# Designing a minibinder against HypA

The target is the hydrogenase maturation factor HypA from Bacteroidota.

Target sequence: MHELSIAISIVDTAIKQATLASATRVSEVELDIGTHSGIEYESLEFALGVAAKDTMLEETLFRINRVEPVAECPACEHLYTPEGMFSYCPKCKEQGIRLIQGTELQIKSLLVEQNE

Starting binder: NKRIRVTIDRVYSFEPNDDGTADVLADLTIIVETKKGVTETTETYFVTIDYDPDPSTQINNLLGVAFEIVKQQ

Predicted starting complex, target first:
């Protein structure tokens, strides 16, 4: 499952970083996930719970930020929200789309706890 | 207990090297909470990180460098 592989990768990264920081627990993982990332949000949420079980992330709060797409017209550099499969620049009518956001798949923040 | 939050606020540049690392210029916010209080810093860092070119994930390794900065301070 695509989302499960991604969830495992996120959890493993968080464990690696928390371990290097000598943390004993991860309290929160904040994710930036673009609407054009190819990921189903509810599937990812479920997969994260599965991947985190029996790890230092088991009780972690996963916060998913849904990042809306923004396109830049390659001709006039106008920024706009693309709509549908075939998008035109609303300013100059040029075909072609360059997403400058909306495909994100990344950890935005990590909150860890250390025992003294 | 001690709580540490690291946030990647913005990445200005990301330059892969040919040795499996990358040079990154980024704004990071680091919040450290202890029994004595809370400190919060937001600063621009130029750091070298391990680079993983795996196309199946888009996981950022900047978090590790931020925790290392906390440890050294």
């Amino acid at each position: 499952m695509h989302e499960l592989s991604i969830a495992i990768s996120i959890v493993d990264t968080a464990i690696k970083q928390a371990t290097l920081a000598s943390a004993t627990r991860v309290s929160e993982v904040e994710l930036d996930i673009g609407t054009h990332s190819g990921i189903e949000y509810e599937s990812l949420e479920f997969a994260l719970g599965v991947a985190a079980k029996d790890t230092m992330l088991e009780e972690t709060l996963f916060r998913i930020n849904r990042v809306e797409p923004v396109a830049e017209c390659p001709a006039c550099e106008h920024l706009y929200t693309p709509e549908g499969m075939f998008s035109y620049c609303p300013k100059c009518k040029e075909q072609g789309i360059r997403l400058i956001q909306g495909t994100e798949l990344q950890i935005k923040s990590l909150l860890v706890e250390q025992n003294e | 207990n001690k709580r540490i939050r690291v946030t990647i606020d913005r990445v200005y540049s990301f330059e892969p090297n040919d040795d499996g690392t990358a040079d990154v210029l980024a704004d990071l916010t680091i919040i450290v909470e202890t029994k004595k209080g809370v400190t919060e810093t937001t600063e621009t860092y130029f750091v070298t990180i391990d680079y993983d070119p795996d196309p199946s994930t888009q996981i950022n390794n900047l978090l590790g460098v931020a925790f290392e900065i906390v440890k050294q301070q």

Every structure and binding effect described here is computed, and none has been measured.

## Mutant 1

Problem: What happens with Asn1Asp and Lys2His at the binder's N-terminus, plus Lys35Leu in a loop?

Solution: The mutant is predicted to be neutral, so the starting design stays. His2 keeps the backbone hydrogen bond and packing that lysine has with target Gln114. Asp1 brings negative charge near target Glu116, with no evident net cost, and position 35 has no lasting target contact in either form.

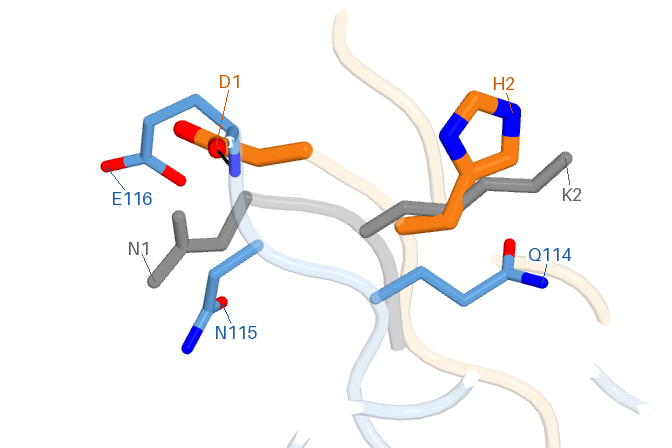
Lys2His and Asn1Asp near target Gln114, Asn115 and Glu116, with old side chains gray, new ones orange and target residues blue. The close-ups each come from a single predicted structure, whose polar contacts are dashed; only those that persist from model to model count as bonds in the text.

## Mutant 2

Problem: How does Lys2Arg, in the binder's first strand, fare alongside Asn60Asp and Asn61Ile in its helix?

Solution: It outperforms the starting design in silico, and all three replacements are carried forward as the running best. Where Asn60 only grazes target Thr13, Asp60 packs against it and forms a hydrogen bond, while its backbone bonds to target Gln17. Carboxylates accept hydrogen bonds well, which may contribute, though no replacement is tested alone. Arg2 preserves the contacts with target Gln114, and Ile61 gives up a faint touch on target Gln17.

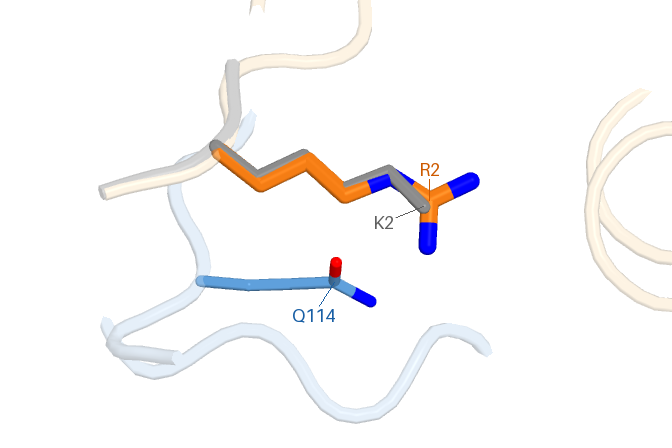
Lys2Arg beside target Gln114.

## Mutant 3

Problem: What follows from Arg2Phe and Asp9Leu in the first strand, with Asp60Asn in the helix?

Solution: The combination is predicted to be strongly deleterious. Phe2 retains the backbone bond to target Gln114 but not the packing, Leu9 loses a backbone bond to target Lys108, and Asn60 no longer engages target Thr13 or Gln17. The binder shifts, perhaps because several polar contacts go at once.

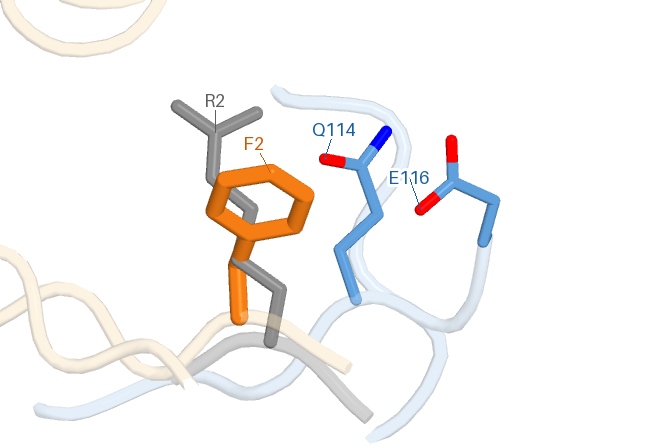
Arg2Phe with target Gln114 and Glu116.

## Mutant 4

Problem: What do Gln58Arg and Gly64Arg in the helix do, together with Ala22Val in the second strand?

Solution: This mutant outperforms the running best in silico and takes its place, with all three replacements kept. Arg58 hydrogen-bonds to and packs against target Gln106, which Gln58 does not steadily reach. Arg64 lies against target Gln17, replacing glycine's backbone bond, while position 22 stays off the interface.

Binder Ile59 also gains packing with target Ile10 and Leu105, and binder Leu62 with target Ile107. A better seated helix plausibly outweighs the losses, which include binder Arg3's salt bridge to target Glu113.

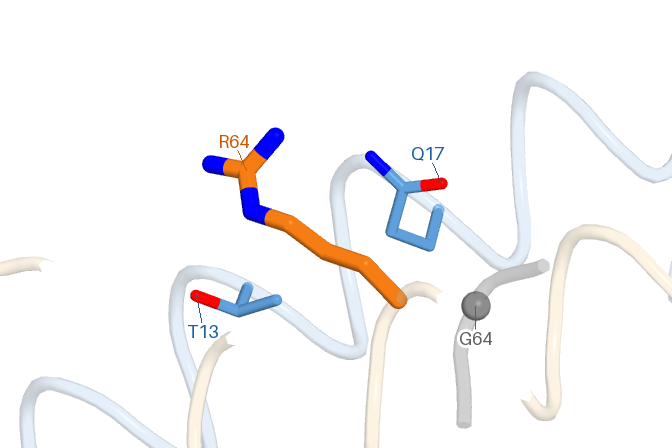
Gly64Arg near target Thr13 and Gln17, with the old binder laid onto the new pose.

## Mutant 5

Problem: How does the binder respond to Arg2Lys, Asp60Asn and, in its third strand, Tyr45Arg?

Solution: The predicted effect is neutral, and the running best stands. Lys2 still packs against target Gln114 and Glu116, though without arginine's additional hydrogen bond to Gln114. Asn60 keeps the bond to target Thr13 and adds one to target Ser9, so negative charge seems dispensable here. Neither residue at 45 engages the target.

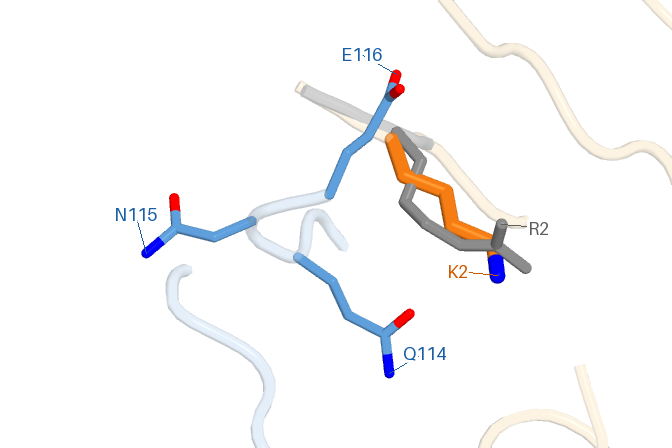
Arg2Lys beside target Gln114, Asn115 and Glu116.

## Mutant 6

Problem: What comes of Ile8Trp and Asp9Glu in the first strand, with Lys71Tyr late in the helix?

Solution: The mutant underperforms badly in silico. Trp8 keeps the backbone bonds to target Lys108 and adds contacts with target residues 106 to 108, but binder Arg58 loses target Gln106 and binder Asp60 its bond to target Thr13. Tyr71 gives up lysine's packing on target Leu20 and Ala21, and position 9 remains marginal. The bulky indole may gain its contacts at the helix's expense.

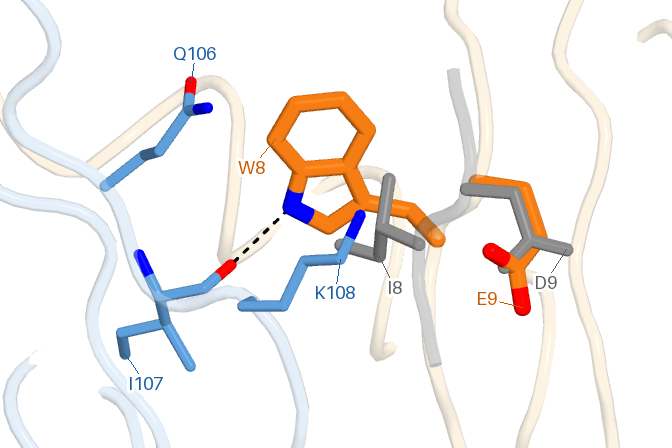
Ile8Trp and Asp9Glu near target Gln106, Ile107 and Lys108.

## Mutant 7

Problem: What about Arg2Lys and Ile8Tyr in the first strand, plus Ala66Leu in the helix?

Solution: In silico, the mutant is level with the running best, which is retained. Tyr8 keeps the backbone bonds to target Lys108, Lys2 holds target Gln114 but not Glu116, and the larger Leu66 extends its packing from target Leu110 to Ser109. Binder Arg58 and Leu62 lose their contacts, so these appear dispensable in some settings.

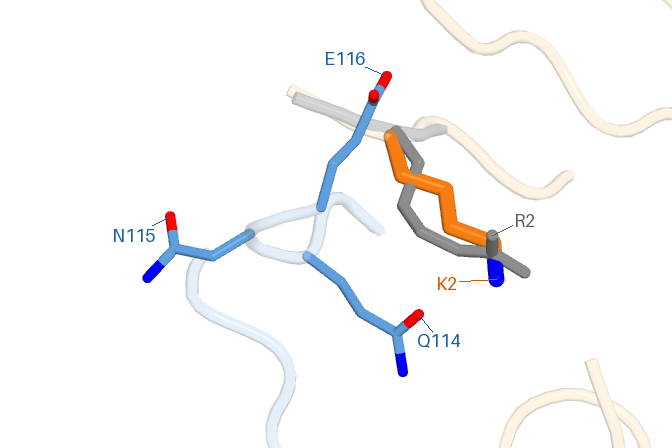
Arg2Lys with target Gln114, Asn115 and Glu116.

## Mutant 8

Problem: How do Thr7Tyr and Ile8Val in the first strand combine with Leu62Gly in the helix?

Solution: They are predicted to be severely deleterious. Val8 preserves the backbone bonds, but Tyr7 packs only on target Ser109, whereas threonine also meets target Lys108. Gly62 has no side chain to cover target Ile107, and glycine tends to destabilize helices. That may explain why nearby binder Arg58 and Asp60 lose their hydrogen bonds.

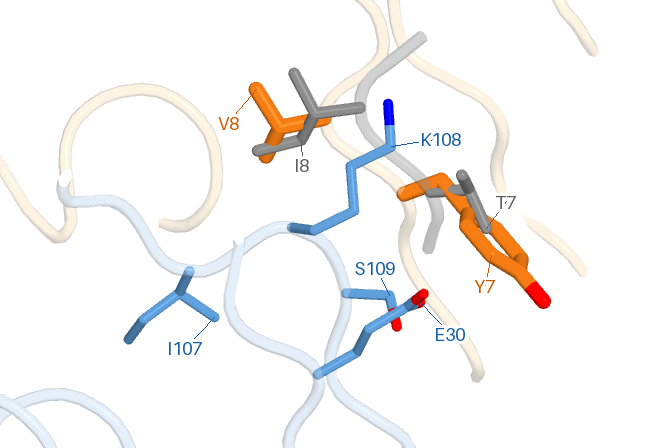
Ile8Val and Thr7Tyr with target Glu30, Ile107, Lys108 and Ser109.

## Mutant 9

Problem: What results from Asn1Asp and Arg2Ile at the N-terminus, with Phe67Leu in the helix?

Solution: The mutant falls far below the running best in silico. Phe67 spans target Ala14, Gln17, Ala18, Leu110 and Val112, of which Leu67 reaches only Gln17 and Leu110. Leucine probably underfills this largely nonpolar site. Ile2 also loses the side-chain contacts with target Gln114, and Asp1 again sits near the like charge of target Glu116.

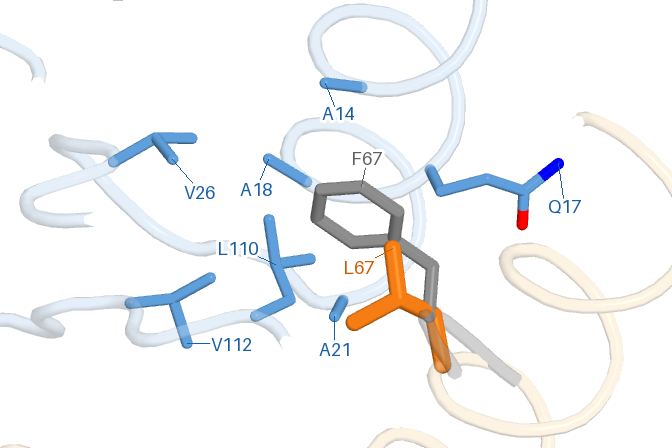
Phe67Leu among target Ala14, Gln17, Ala18, Ala21, Val26, Leu110 and Val112.

## Mutant 10

Problem: What is the effect of Ile59Asp, Phe67Tyr and Val70Ala, all in the helix?

Solution: This set underperforms in silico. Asp59 bonds to the backbone of target Ile107 but abandons target Ile10 and Leu105. Tyr67 bonds to the backbone of target Leu110 while leaving target Ala14, Gln17 and Ala18, and Ala70 loses valine's contacts with target Ala21 and Val112. The new hydrogen bonds apparently cannot repay the lost hydrophobic packing.

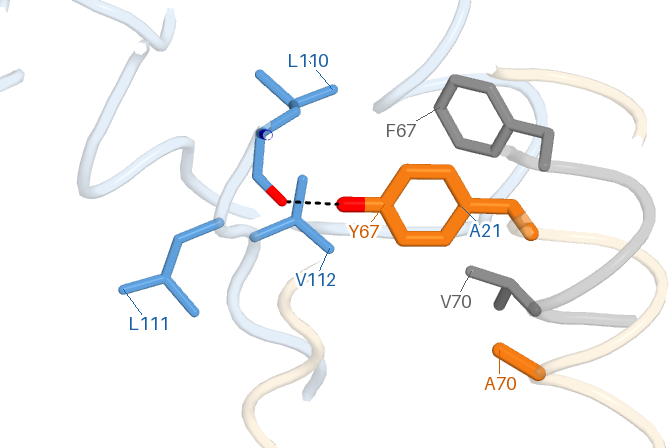
Phe67Tyr and Val70Ala near target Ala21, Leu110, Leu111 and Val112, with the old binder laid onto the new pose.

## Mutant 11

Problem: Where do Arg2Leu and Ile8Leu in the first strand, with Lys71Ser in the helix, leave the binder?

Solution: The predicted effect is heavily deleterious. No reliable bound arrangement emerges, so new contacts cannot explain the result. In the running best, binder Arg2 and Ile8 pair with target Gln114 and Lys108, and binder Lys71 rests on target Leu20 and Ala21, a reach serine probably lacks.

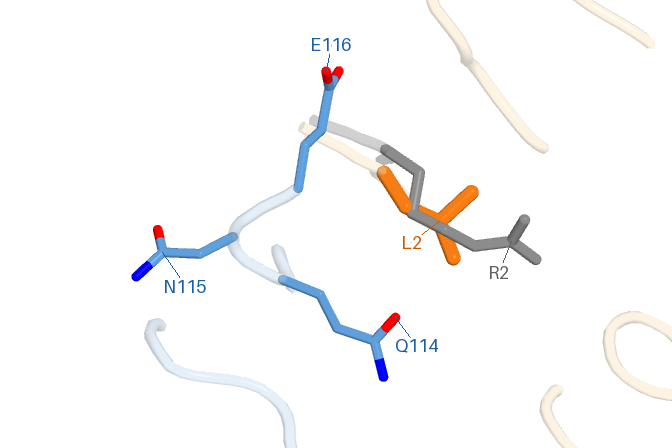
Arg2Leu near target Gln114, Asn115 and Glu116.

## Mutant 12

Problem: How does Ile4Leu in the first strand do with Lys35Arg in a loop and Lys71Phe in the helix?

Solution: It underperforms by a wide margin in silico. Leu4 keeps its backbone bond to target Val112 and even adds packing, while Arg35 stays clear of the target. Phe71 meets target Ala21 but not Leu20, and binder Arg58 and Ile59 lose contacts. A rigid ring may substitute poorly for flexible lysine, although these modest changes hardly explain so large a drop.

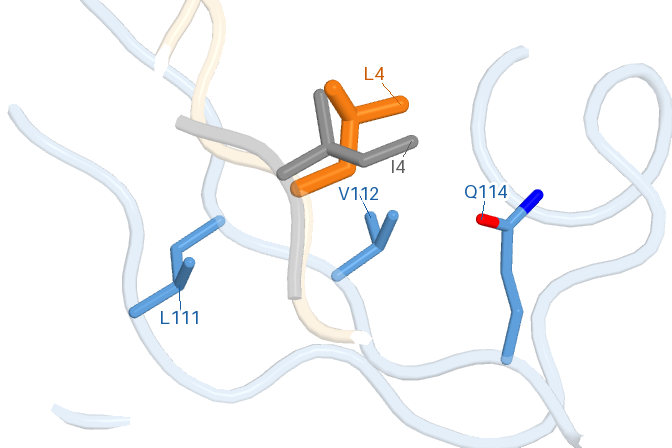
Ile4Leu beside target Leu111, Val112 and Gln114.

## Mutant 13

Problem: What happens when Ala66Trp and Phe67Ser in the helix accompany Asn1Ala at the N-terminus?

Solution: The mutant is predicted to be strongly deleterious. Small, polar Ser67 holds none of phenylalanine's contacts. Trp66 trades target Leu110 for Gln17, Ala21 and Val112, and Ala1 adds a backbone bond to target Glu116. A ring on the neighboring position seems unable to stand in for Phe67.

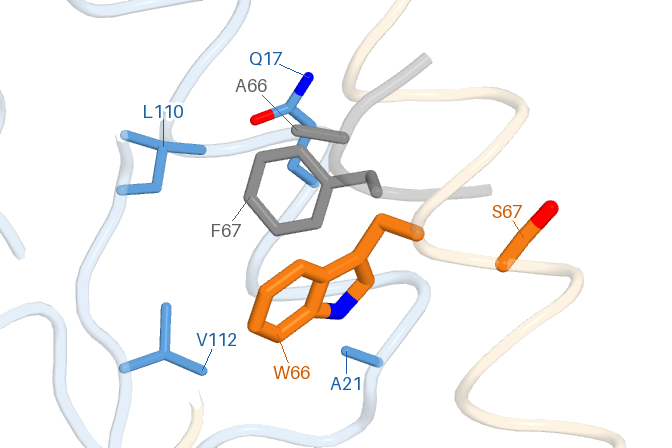
Phe67Ser and Ala66Trp near target Gln17, Ala21, Leu110 and Val112, with the old binder laid onto the new pose.

## Mutant 14

Problem: What do Arg2Asn in the first strand, Lys35Ile in a loop and Phe67Val in the helix produce?

Solution: Together they underperform sharply in silico. Asn2 still hydrogen-bonds to target Gln114 but loses arginine's packing, and Ile35 remains off the interface. Val67 has no lasting target contact, and the binder shifts, separating its Ile59 from target Ile10. Hydrophobic character seems insufficient at 67 without size.

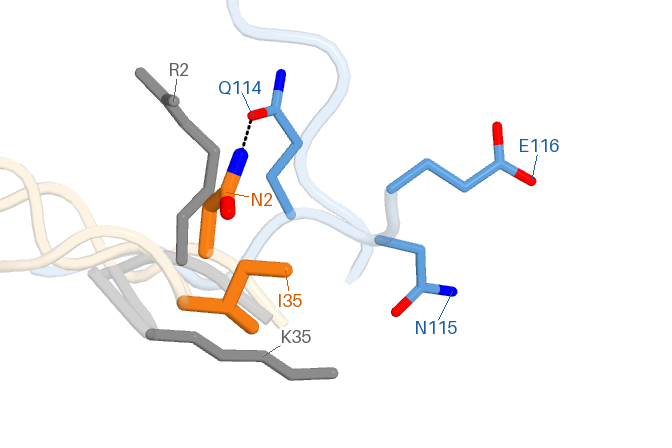
Arg2Asn and Lys35Ile, shown with target Gln114, Asn115 and Glu116.

## Mutant 15

Problem: How does the binder take Arg2Ala and Arg5Glu in its first strand, with Asp60Glu in its helix?

Solution: The change is predicted to be severely deleterious, and the complex cannot be modelled with confidence. Binder Arg5 ordinarily forms a salt bridge with target Glu28 and packs on target Leu111, so glutamate could turn attraction into repulsion. Shortening binder Arg2 and lengthening Asp60 may also disturb contacts with target Gln114 and Thr13.

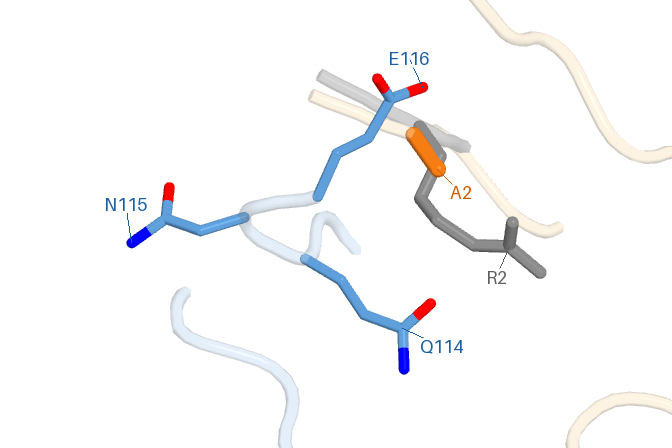
Arg2Ala near target Gln114, Asn115 and Glu116.

## Mutant 16

Problem: What follows Val6Leu in the first strand, with Ile59Val and Leu62Lys in the helix?

Solution: In silico, the mutant greatly underperforms the running best. Leu6 retains the backbone bond to target Leu110. The shorter Val59 keeps target Ile107 and meets Ser9, but loses Ile10, Leu105 and Gln106. Lys62 swaps packing on target Ile107 for a hydrogen bond to target Gln106, which binder Arg58 releases. The binder moves, plausibly because its hydrophobic face has thinned.

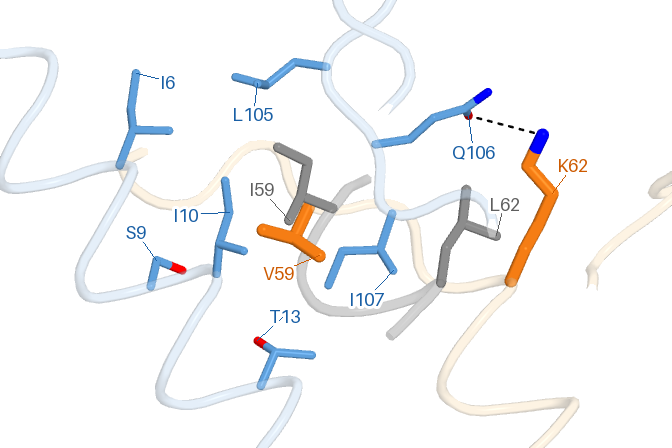
Ile59Val and Leu62Lys among target Ile6, Ser9, Ile10, Thr13, Leu105, Gln106 and Ile107.

## Mutant 17

Problem: What comes of Arg5Ser in the first strand, with Arg58Gln and Lys71Tyr in the helix?

Solution: A large deleterious effect is predicted, with no dependable placement of the binder. Ser5 cannot form arginine's salt bridge to target Glu28, while the other replacements remove side chains that meet target Gln106, Leu20 and Ala21. Their separate costs are unknown.

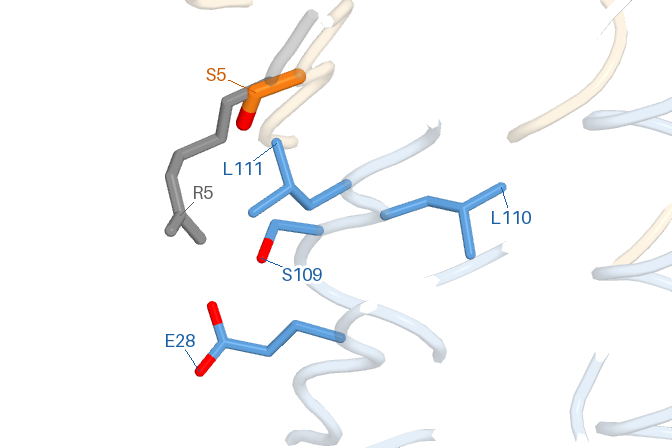
Arg5Ser near target Glu28, Ser109, Leu110 and Leu111.

## What HypA wants from a binder

The best design is mutant 4, which carries Lys2Arg, Ala22Val, Gln58Arg, Asn60Asp, Asn61Ile and Gly64Arg. It far outperforms the starting design in silico, with a confidently predicted interface.

Final binder: NRRIRVTIDRVYSFEPNDDGTVDVLADLTIIVETKKGVTETTETYFVTIDYDPDPSTRIDILLRVAFEIVKQQ

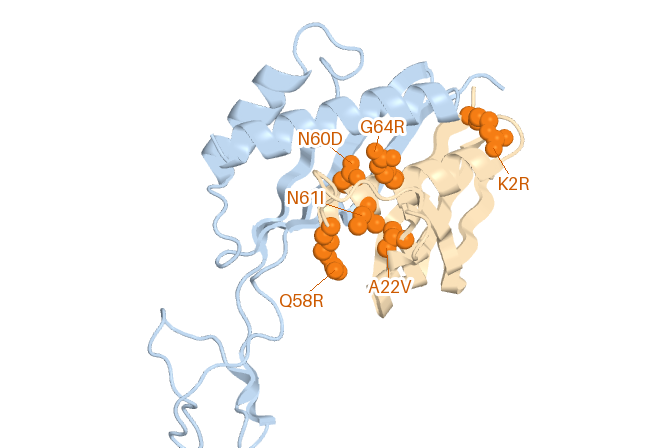
The final complex, with the target pale blue, the binder pale orange and side chains that differ from the start as orange spheres.

The predictions favor a binder strand whose positions 2, 4, 6 and 8 pair through the backbone with target Gln114, Val112, Leu110 and Lys108. Position 2 suits arginine or lysine, and position 5 an arginine facing target Glu28.

On the binder's helix, they favor hydrophobic Ile59, Leu62 and Leu63 around target Ile10 and Ile107, and Phe67 and Val70 near target Val112. At the margins, they favor Arg58 by target Gln106, aspartate or asparagine at 60 by target Thr13, Arg64 by target Gln17 and Lys71 against target Leu20 and Ala21.

Because replacements come in groups, the warnings are inferences: avoid shrinking or adding polarity to binder positions 59, 62 and 67, removing the positive charge at 5, or placing a ring or serine at 71.